# Reading the interface of a minibinder for an anti-sigma factor antagonist

The starting design is a 71-residue minibinder that lays two helices against an anti-sigma factor antagonist from Thiotrichaceae.

Target sequence: MQVSTQTQGRFTIATILDTRMDATIAPQLKHSIAQLINEGHNCIILDISAVTFMDSSSLGALVSLLKMLGNRGDLIITGARGIVADLFKLTRMDRVFRMAVDVDTALGASLATA

Starting binder sequence: SPPLTPEERRREFREFLRRMLERIRRILEETIADVEAKMRAAGNRDPALAELRQVLVNLKGEVEQDIAGLD

In silico complex, binder last:
Amino acid sequence: MQVSTQTQGRFTIATILDTRMDATIAPQLKHSIAQLINEGHNCIILDISAVTFMDSSSLGALVSLLKMLGNRGDLIITGARGIVADLFKLTRMDRVFRMAVDVDTALGASLATA
Amino acid sequence: SPPLTPEERRREFREFLRRMLERIRRILEETIADVEAKMRAAGNRDPALAELRQVLVNLKGEVEQDIAGLD
Repeated sequence: MQVSTQTQGRFTIATILDTRMDATIAPQLKHSIAQLINEGHNCIILDISAVTFMDSSSLGALVSLLKMLGNRGDLIITGARGIVADLFKLTRMDRVFRMAVDVDTALGASLATA
Repeated sequence: SPPLTPEERRREFREFLRRMLERIRRILEETIADVEAKMRAAGNRDPALAELRQVLVNLKGEVEQDIAGLD
């Protein structure tokens, strides 16, 4: 699994470079983000704009990230497109996760809710 | 009001997680019911709906395991 990280203000931007998020990647995603949380990065923007496929294992991994953050942090999903955006909508996980079209919008939206 | 003790913070955190996970479970249950209704209207012959139902059922199973793990 390939993840790029960048810090901007109180947010850590974690960009998924892989095009598929499935059962082979979900544990590594959880591990990578858990490390960021352990290092004190509790406000995370997860950029999935490169991702073209997701399944239930990857959605479950995202729920696990919410569980790890609890009420102590923030998670914003950005860049969901095409079939991936449809998956969030059809499963109604767009009611569960905070979502934004891109990183810049997520940074603006998070300031409004802080 | 006085600050929470460590035990009270742990209990409040666990209660927060339970409420969050139960809300997610309810959303999944409602969505599964809606998808099943659409499948029946299509004569149970829409493979895309069947795939969607399977994704939802799998995710619900994971959430139920998370709820059961709160002790």

On binder helix 1, F13, F16, L17 and M20 cover the target's stretch from L66 to R72. Further along, binder R23, I24, L28, T31 and D34 meet the target between T91 and V96. Helix 2 sets L52, V55, L56 and L59 against target S56, L59, L90, T91 and M93, while binder D66 forms a salt bridge with target K67.

All structures and binding outcomes here come from prediction, and none has been measured. Each round compares one substitution with the baseline, meaning the best design so far.

## The middle of helix 1

What does L28->E do to binding? It is computed to be strongly unfavorable. Binder L28 rests against target M93, and with glutamate there the binder cannot be placed reliably. The likely cost is burying a charge beside a nonpolar side chain.

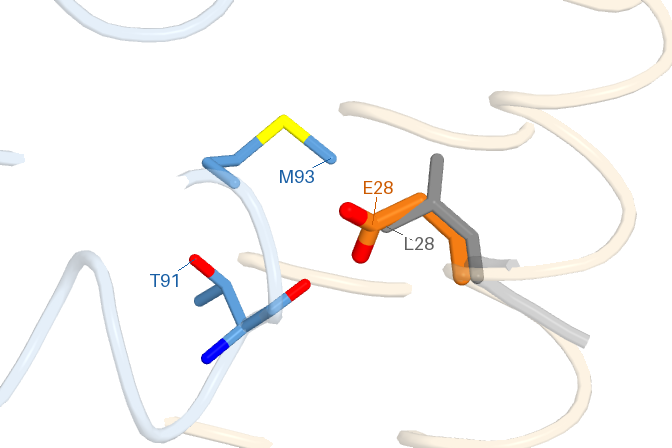
L28->E near target T91 and M93, with the old side chain in gray, the new one in orange and target residues in blue. In every panel, a dashed line is a polar contact in that particular model; the text follows the consensus of the predictions, so the two can differ.

How does R23->Q fare? This substitution is computed to be very unfavorable. Binder R23 hydrogen-bonds to the backbone of target R95, whereas the glutamine variant has no dependable binding arrangement. Glutamine can also donate hydrogen bonds, but it may lack the necessary reach or charge.

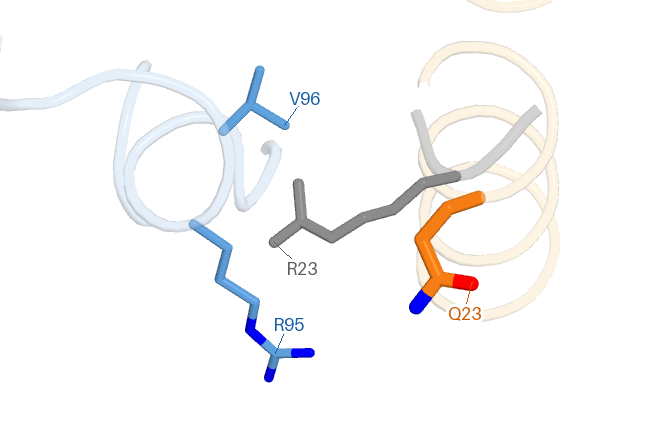
R23->Q near target R95 and V96, with the variant laid onto the earlier design's pose.

What about R23->D at the same position? The result is computed to be unfavorable. The binder adopts a different pose, in which D23 touches and hydrogen-bonds to target S56 and the bond to target R95 is gone. Together, the two variants suggest that arginine helps hold the original orientation.

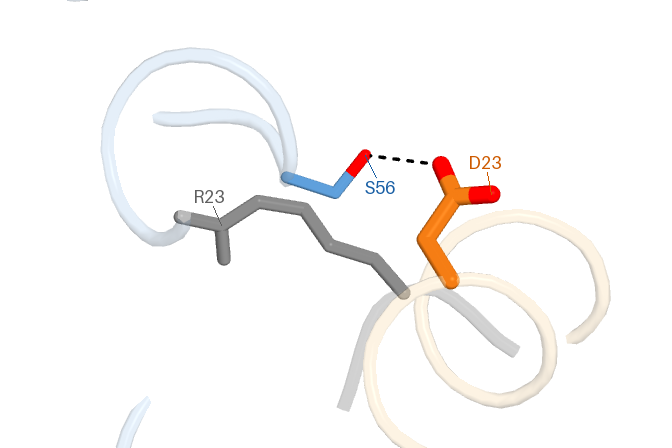
R23->D near target S56, with the old binder laid onto the new pose.

What follows from I27->D? It is computed to be unfavorable by a wide margin. Binder I27 only grazes target R92, M93, R95 and V96, yet aspartate leaves no trustworthy model of the complex. Such light contacts explain little, though a charge in partly nonpolar surroundings or a less stable helix could contribute.

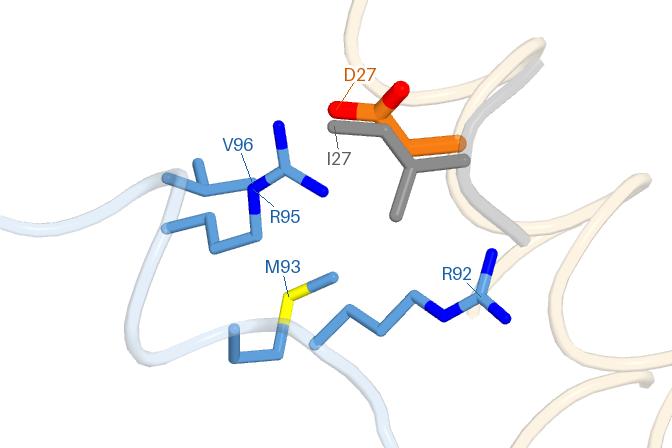
I27->D beside target R92, M93, R95 and V96.

Does E30->D make a difference? The substitution is computed to be about neutral, and the baseline keeps E30. Both acids merely brush target R92, so shortening the side chain while keeping its charge probably disturbs little.

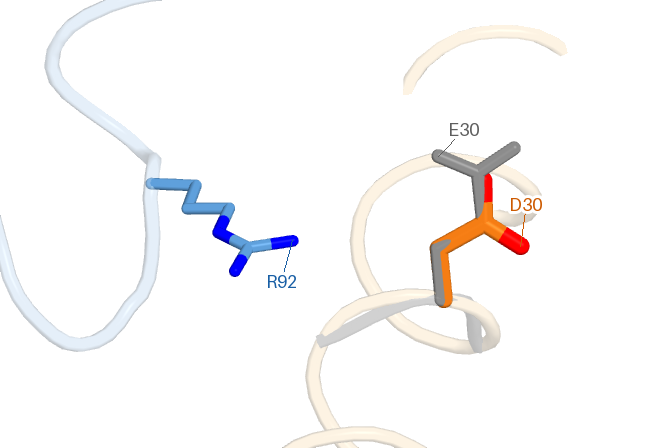
E30->D beside target R92.

How does the design respond to L28->F? The change is computed to be highly unfavorable. Where leucine sat against target M93, phenylalanine yields no convincing placement of the binder. Since both an acid and an aromatic ring fare badly, this site seems to need leucine's size and shape as well as its nonpolar character.

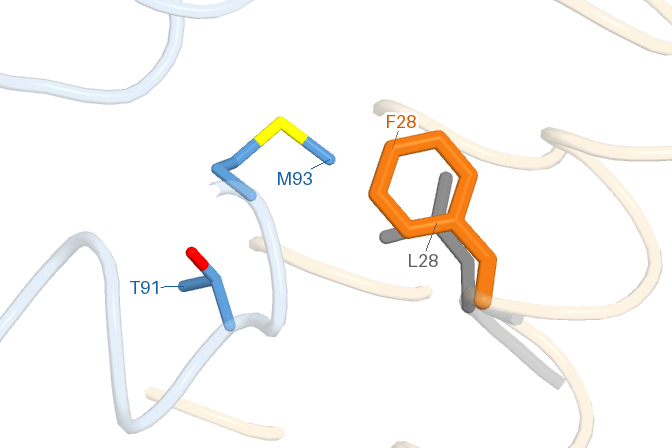
L28->F near target T91 and M93.

What is the effect of T31->G? It is computed to be unfavorable. Binder T31 lies against target T91 and R92, while glycine only skims those residues and target L90.

Contacts also shift elsewhere: binder L21, I27 and E30 settle against target K67, V96 and R92, respectively, but binder L59 loses target L59 and M93. The gains apparently do not repay the losses, and glycine may also loosen the helix.

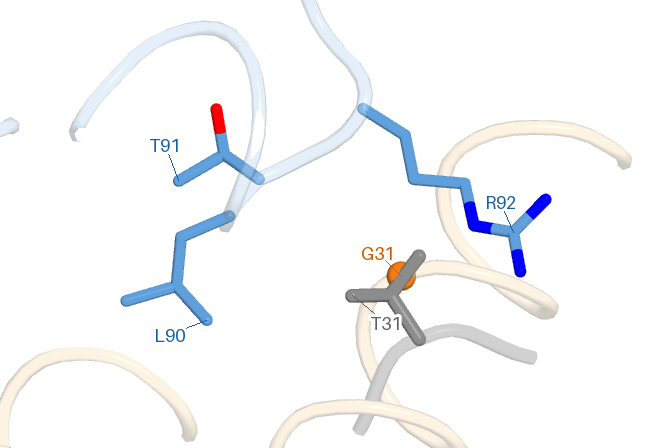
T31->G beside target L90, T91 and R92.

## The face of helix 2 and the flanks of helix 1

How does V63->L, on helix 2, compare with the baseline? It is computed to be unfavorable. The binder's V63 lightly touches the target's own V63, and the leucine variant's position on the target is uncertain. A light contact need not mean spare room, and the longer side chain may crowd this spot.

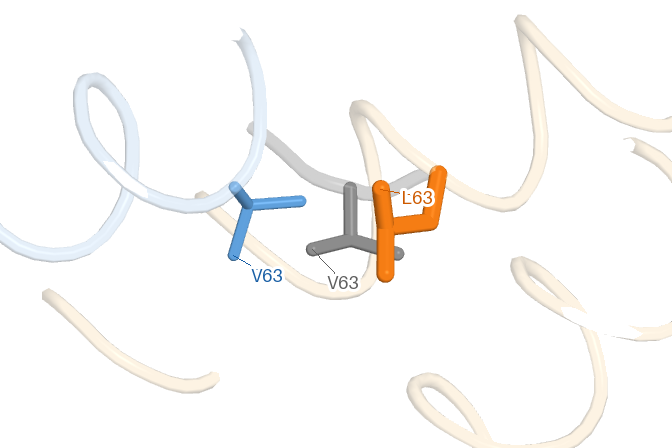
Binder V63->L opposite target V63.

What happens with F13->M, early in helix 1? This substitution is computed to be favorable and joins the baseline. Phenylalanine lies against target G70 and R72, whereas methionine lies against target G70 and N71. A non-aromatic side chain may follow the contour of this loop better than a rigid ring does.

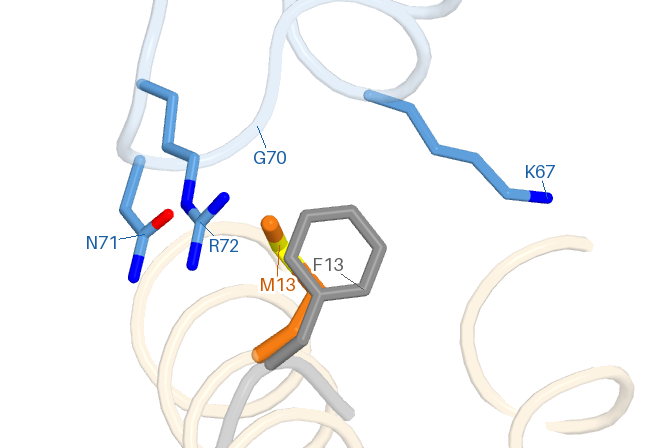
F13->M near target K67, G70, N71 and R72.

Where does L59->P, in helix 2, leave the design? The substitution is computed to be strongly unfavorable. Binder L59 nestles against target L59 and M93, and no reliable complex emerges with proline. Proline removes much of that nonpolar surface and lacks the backbone hydrogen used in helical bonding, so both packing and helix shape may suffer.

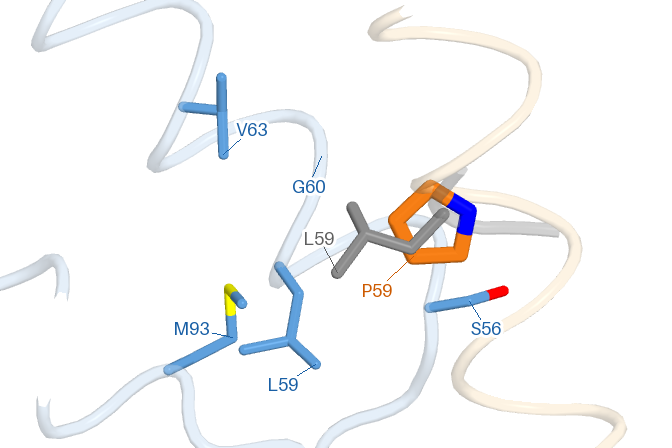
Binder L59->P near target S56, L59, G60, V63 and M93, with the variant laid onto the earlier design's pose.

What does D34->K do, late in helix 1? It is computed to be very unfavorable. Binder D34 forms a salt bridge with target R92, while lysine finds no lasting partner on the target. Reversing the charge removes an attraction and probably adds repulsion from the arginine.

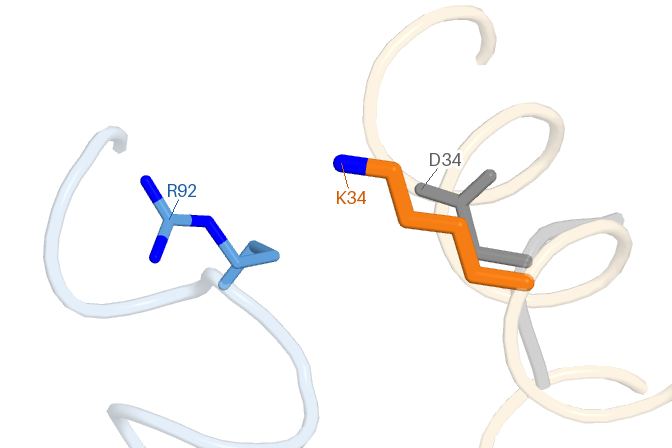
D34->K beside target R92.

How does L59->A turn out? Alanine is computed to be highly unfavorable here. With the leucine that met target L59 and M93 cut back to a methyl group, the binder has no well-defined placement. Alanine suits helices, so lost nonpolar bulk is the simplest explanation that covers both it and proline.

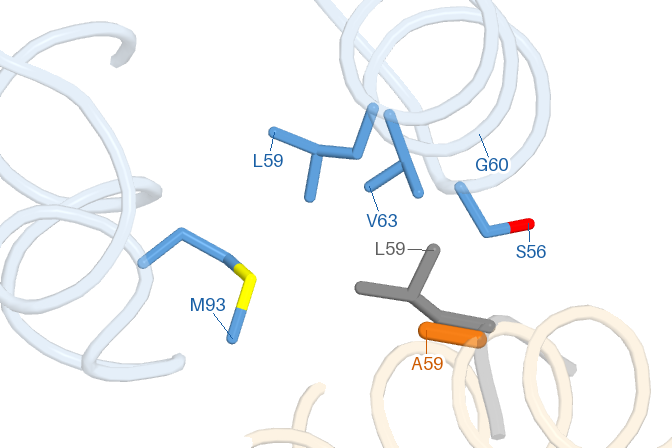
Binder L59->A near target S56, L59, G60, V63 and M93, with the variant superimposed on the earlier design's pose.

## The N-terminal half of helix 1

What comes of I24->Y? It is computed to be unfavorable by a large margin. In the current baseline, binder I24 fits among target V63, M93 and V96, but the tyrosine variant cannot be positioned with confidence. Its large ring and polar hydroxyl probably fit poorly in this nonpolar cluster.

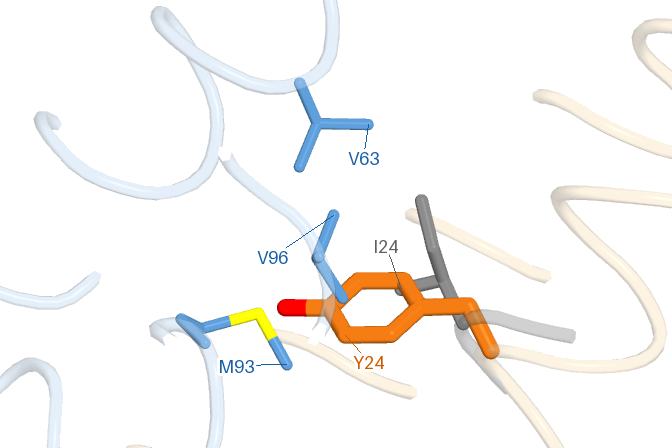
I24->Y near target V63, M93 and V96, with the variant laid onto the earlier design's pose.

How does M20->R affect binding? The substitution is computed to be favorable and is carried forward alongside M13. Methionine touches target L66 and K67, and arginine keeps only the L66 contact.

On helix 2, binder D66 trades its salt bridge with target K67 for a hydrogen bond to target S64 and a backbone hydrogen bond with K67. Binder L70 also comes to rest against that lysine. The predicted benefit may arise from this rearrangement, since the arginine itself gains no partner on the target.

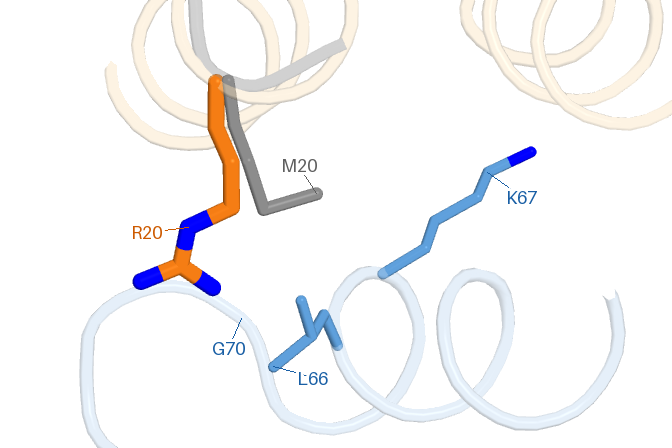
M20->R near target L66, K67 and G70.

Does M13->L change the picture? It is computed to be roughly neutral, so M13 stays in the baseline. Leucine meets the same target residues as methionine, G70 and N71. This fits the idea that the loop accepts either aliphatic side chain more readily than phenylalanine.

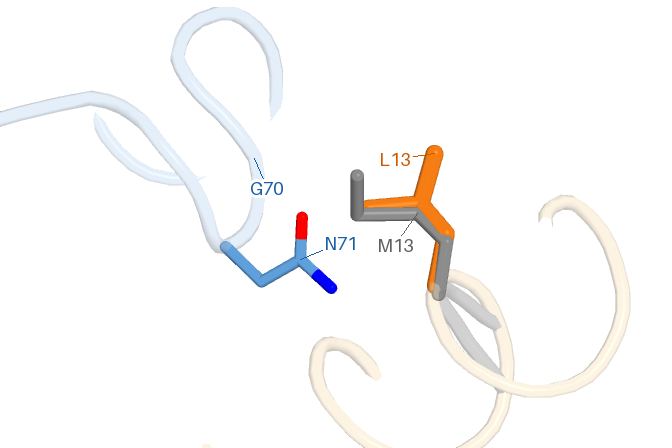
M13->L beside target G70 and N71.

## The C-terminal half of helix 2

What does L70->Q bring? The change is computed to be strongly unfavorable. Binder L70 leans on target K67, which glutamine hardly reaches. Binder D66 also loses its packing and backbone hydrogen bond with that lysine, although binder T31 gains contact with target T91. Leucine may support the hydrocarbon stem of the lysine and so steady the neighboring contacts.

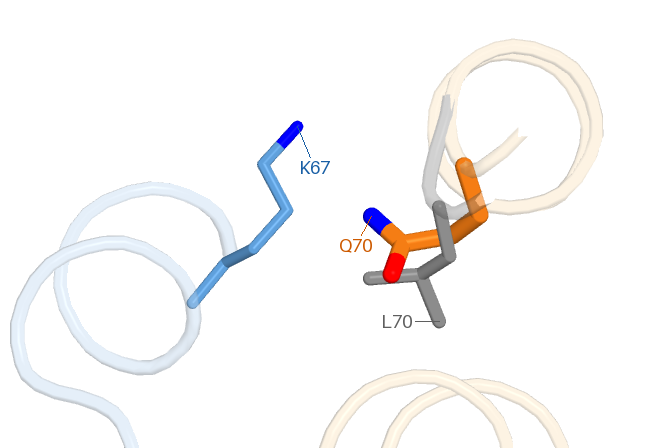
L70->Q beside target K67.

How does E62->F play out? It is computed to be favorable and enters the baseline. Glutamate touches only target G60, while phenylalanine spreads across target S56, S57 and G60. These small residues probably leave a shallow surface on the target helix that a flat ring can cover.

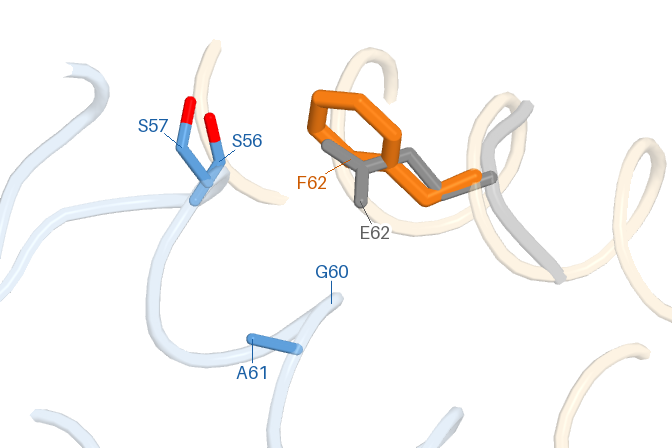
E62->F near target S56, S57, G60 and A61.

## The whole interface

The best design overall carries F13->M + M20->R + E62->F. It is computed to be far more favorable than the starting design, and its interface is predicted with confidence.

Final binder sequence: SPPLTPEERRREMREFLRRRLERIRRILEETIADVEAKMRAAGNRDPALAELRQVLVNLKGFVEQDIAGLD

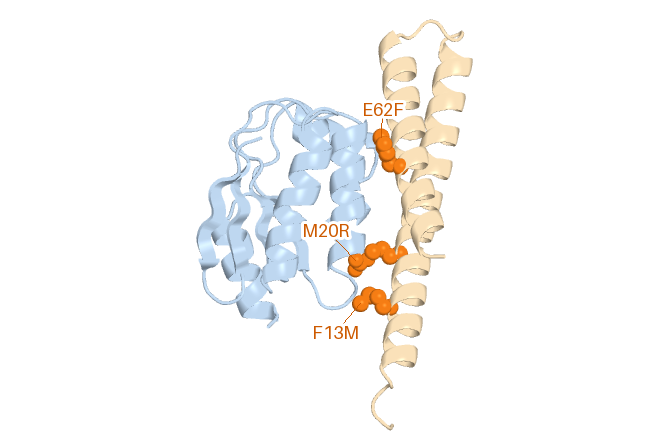
The final complex, with the target in pale blue, the binder in pale orange and the side chains that differ from the start as orange spheres.

The predictions favor a closely fitted aliphatic core, with binder I24, L28 and L59 gathered around target M93 and its neighbors L59 and V96. Around that core, they favor an arginine at binder position 23 to reach the backbone of target R95, and an acid at 34 to pair with target R92. Near target L66 and K67, the preferred binder set is R20, D66 and a nonpolar L70. Methionine or leucine at binder position 13 suits the target's G70 and N71 loop, and phenylalanine at 62 suits the small residues around target G60.

On the binder, the predictions argue against aromatic rings at 24 or 28, acids at 23, 27 or 28, glutamine at 23 or 70, and a positive charge at 34. They also disfavor glycine at 31, alanine or proline at 59, and leucine at 63. Among the variants tried, the favored pattern keeps the core and its polar anchors intact and adjusts the side chains around its rim.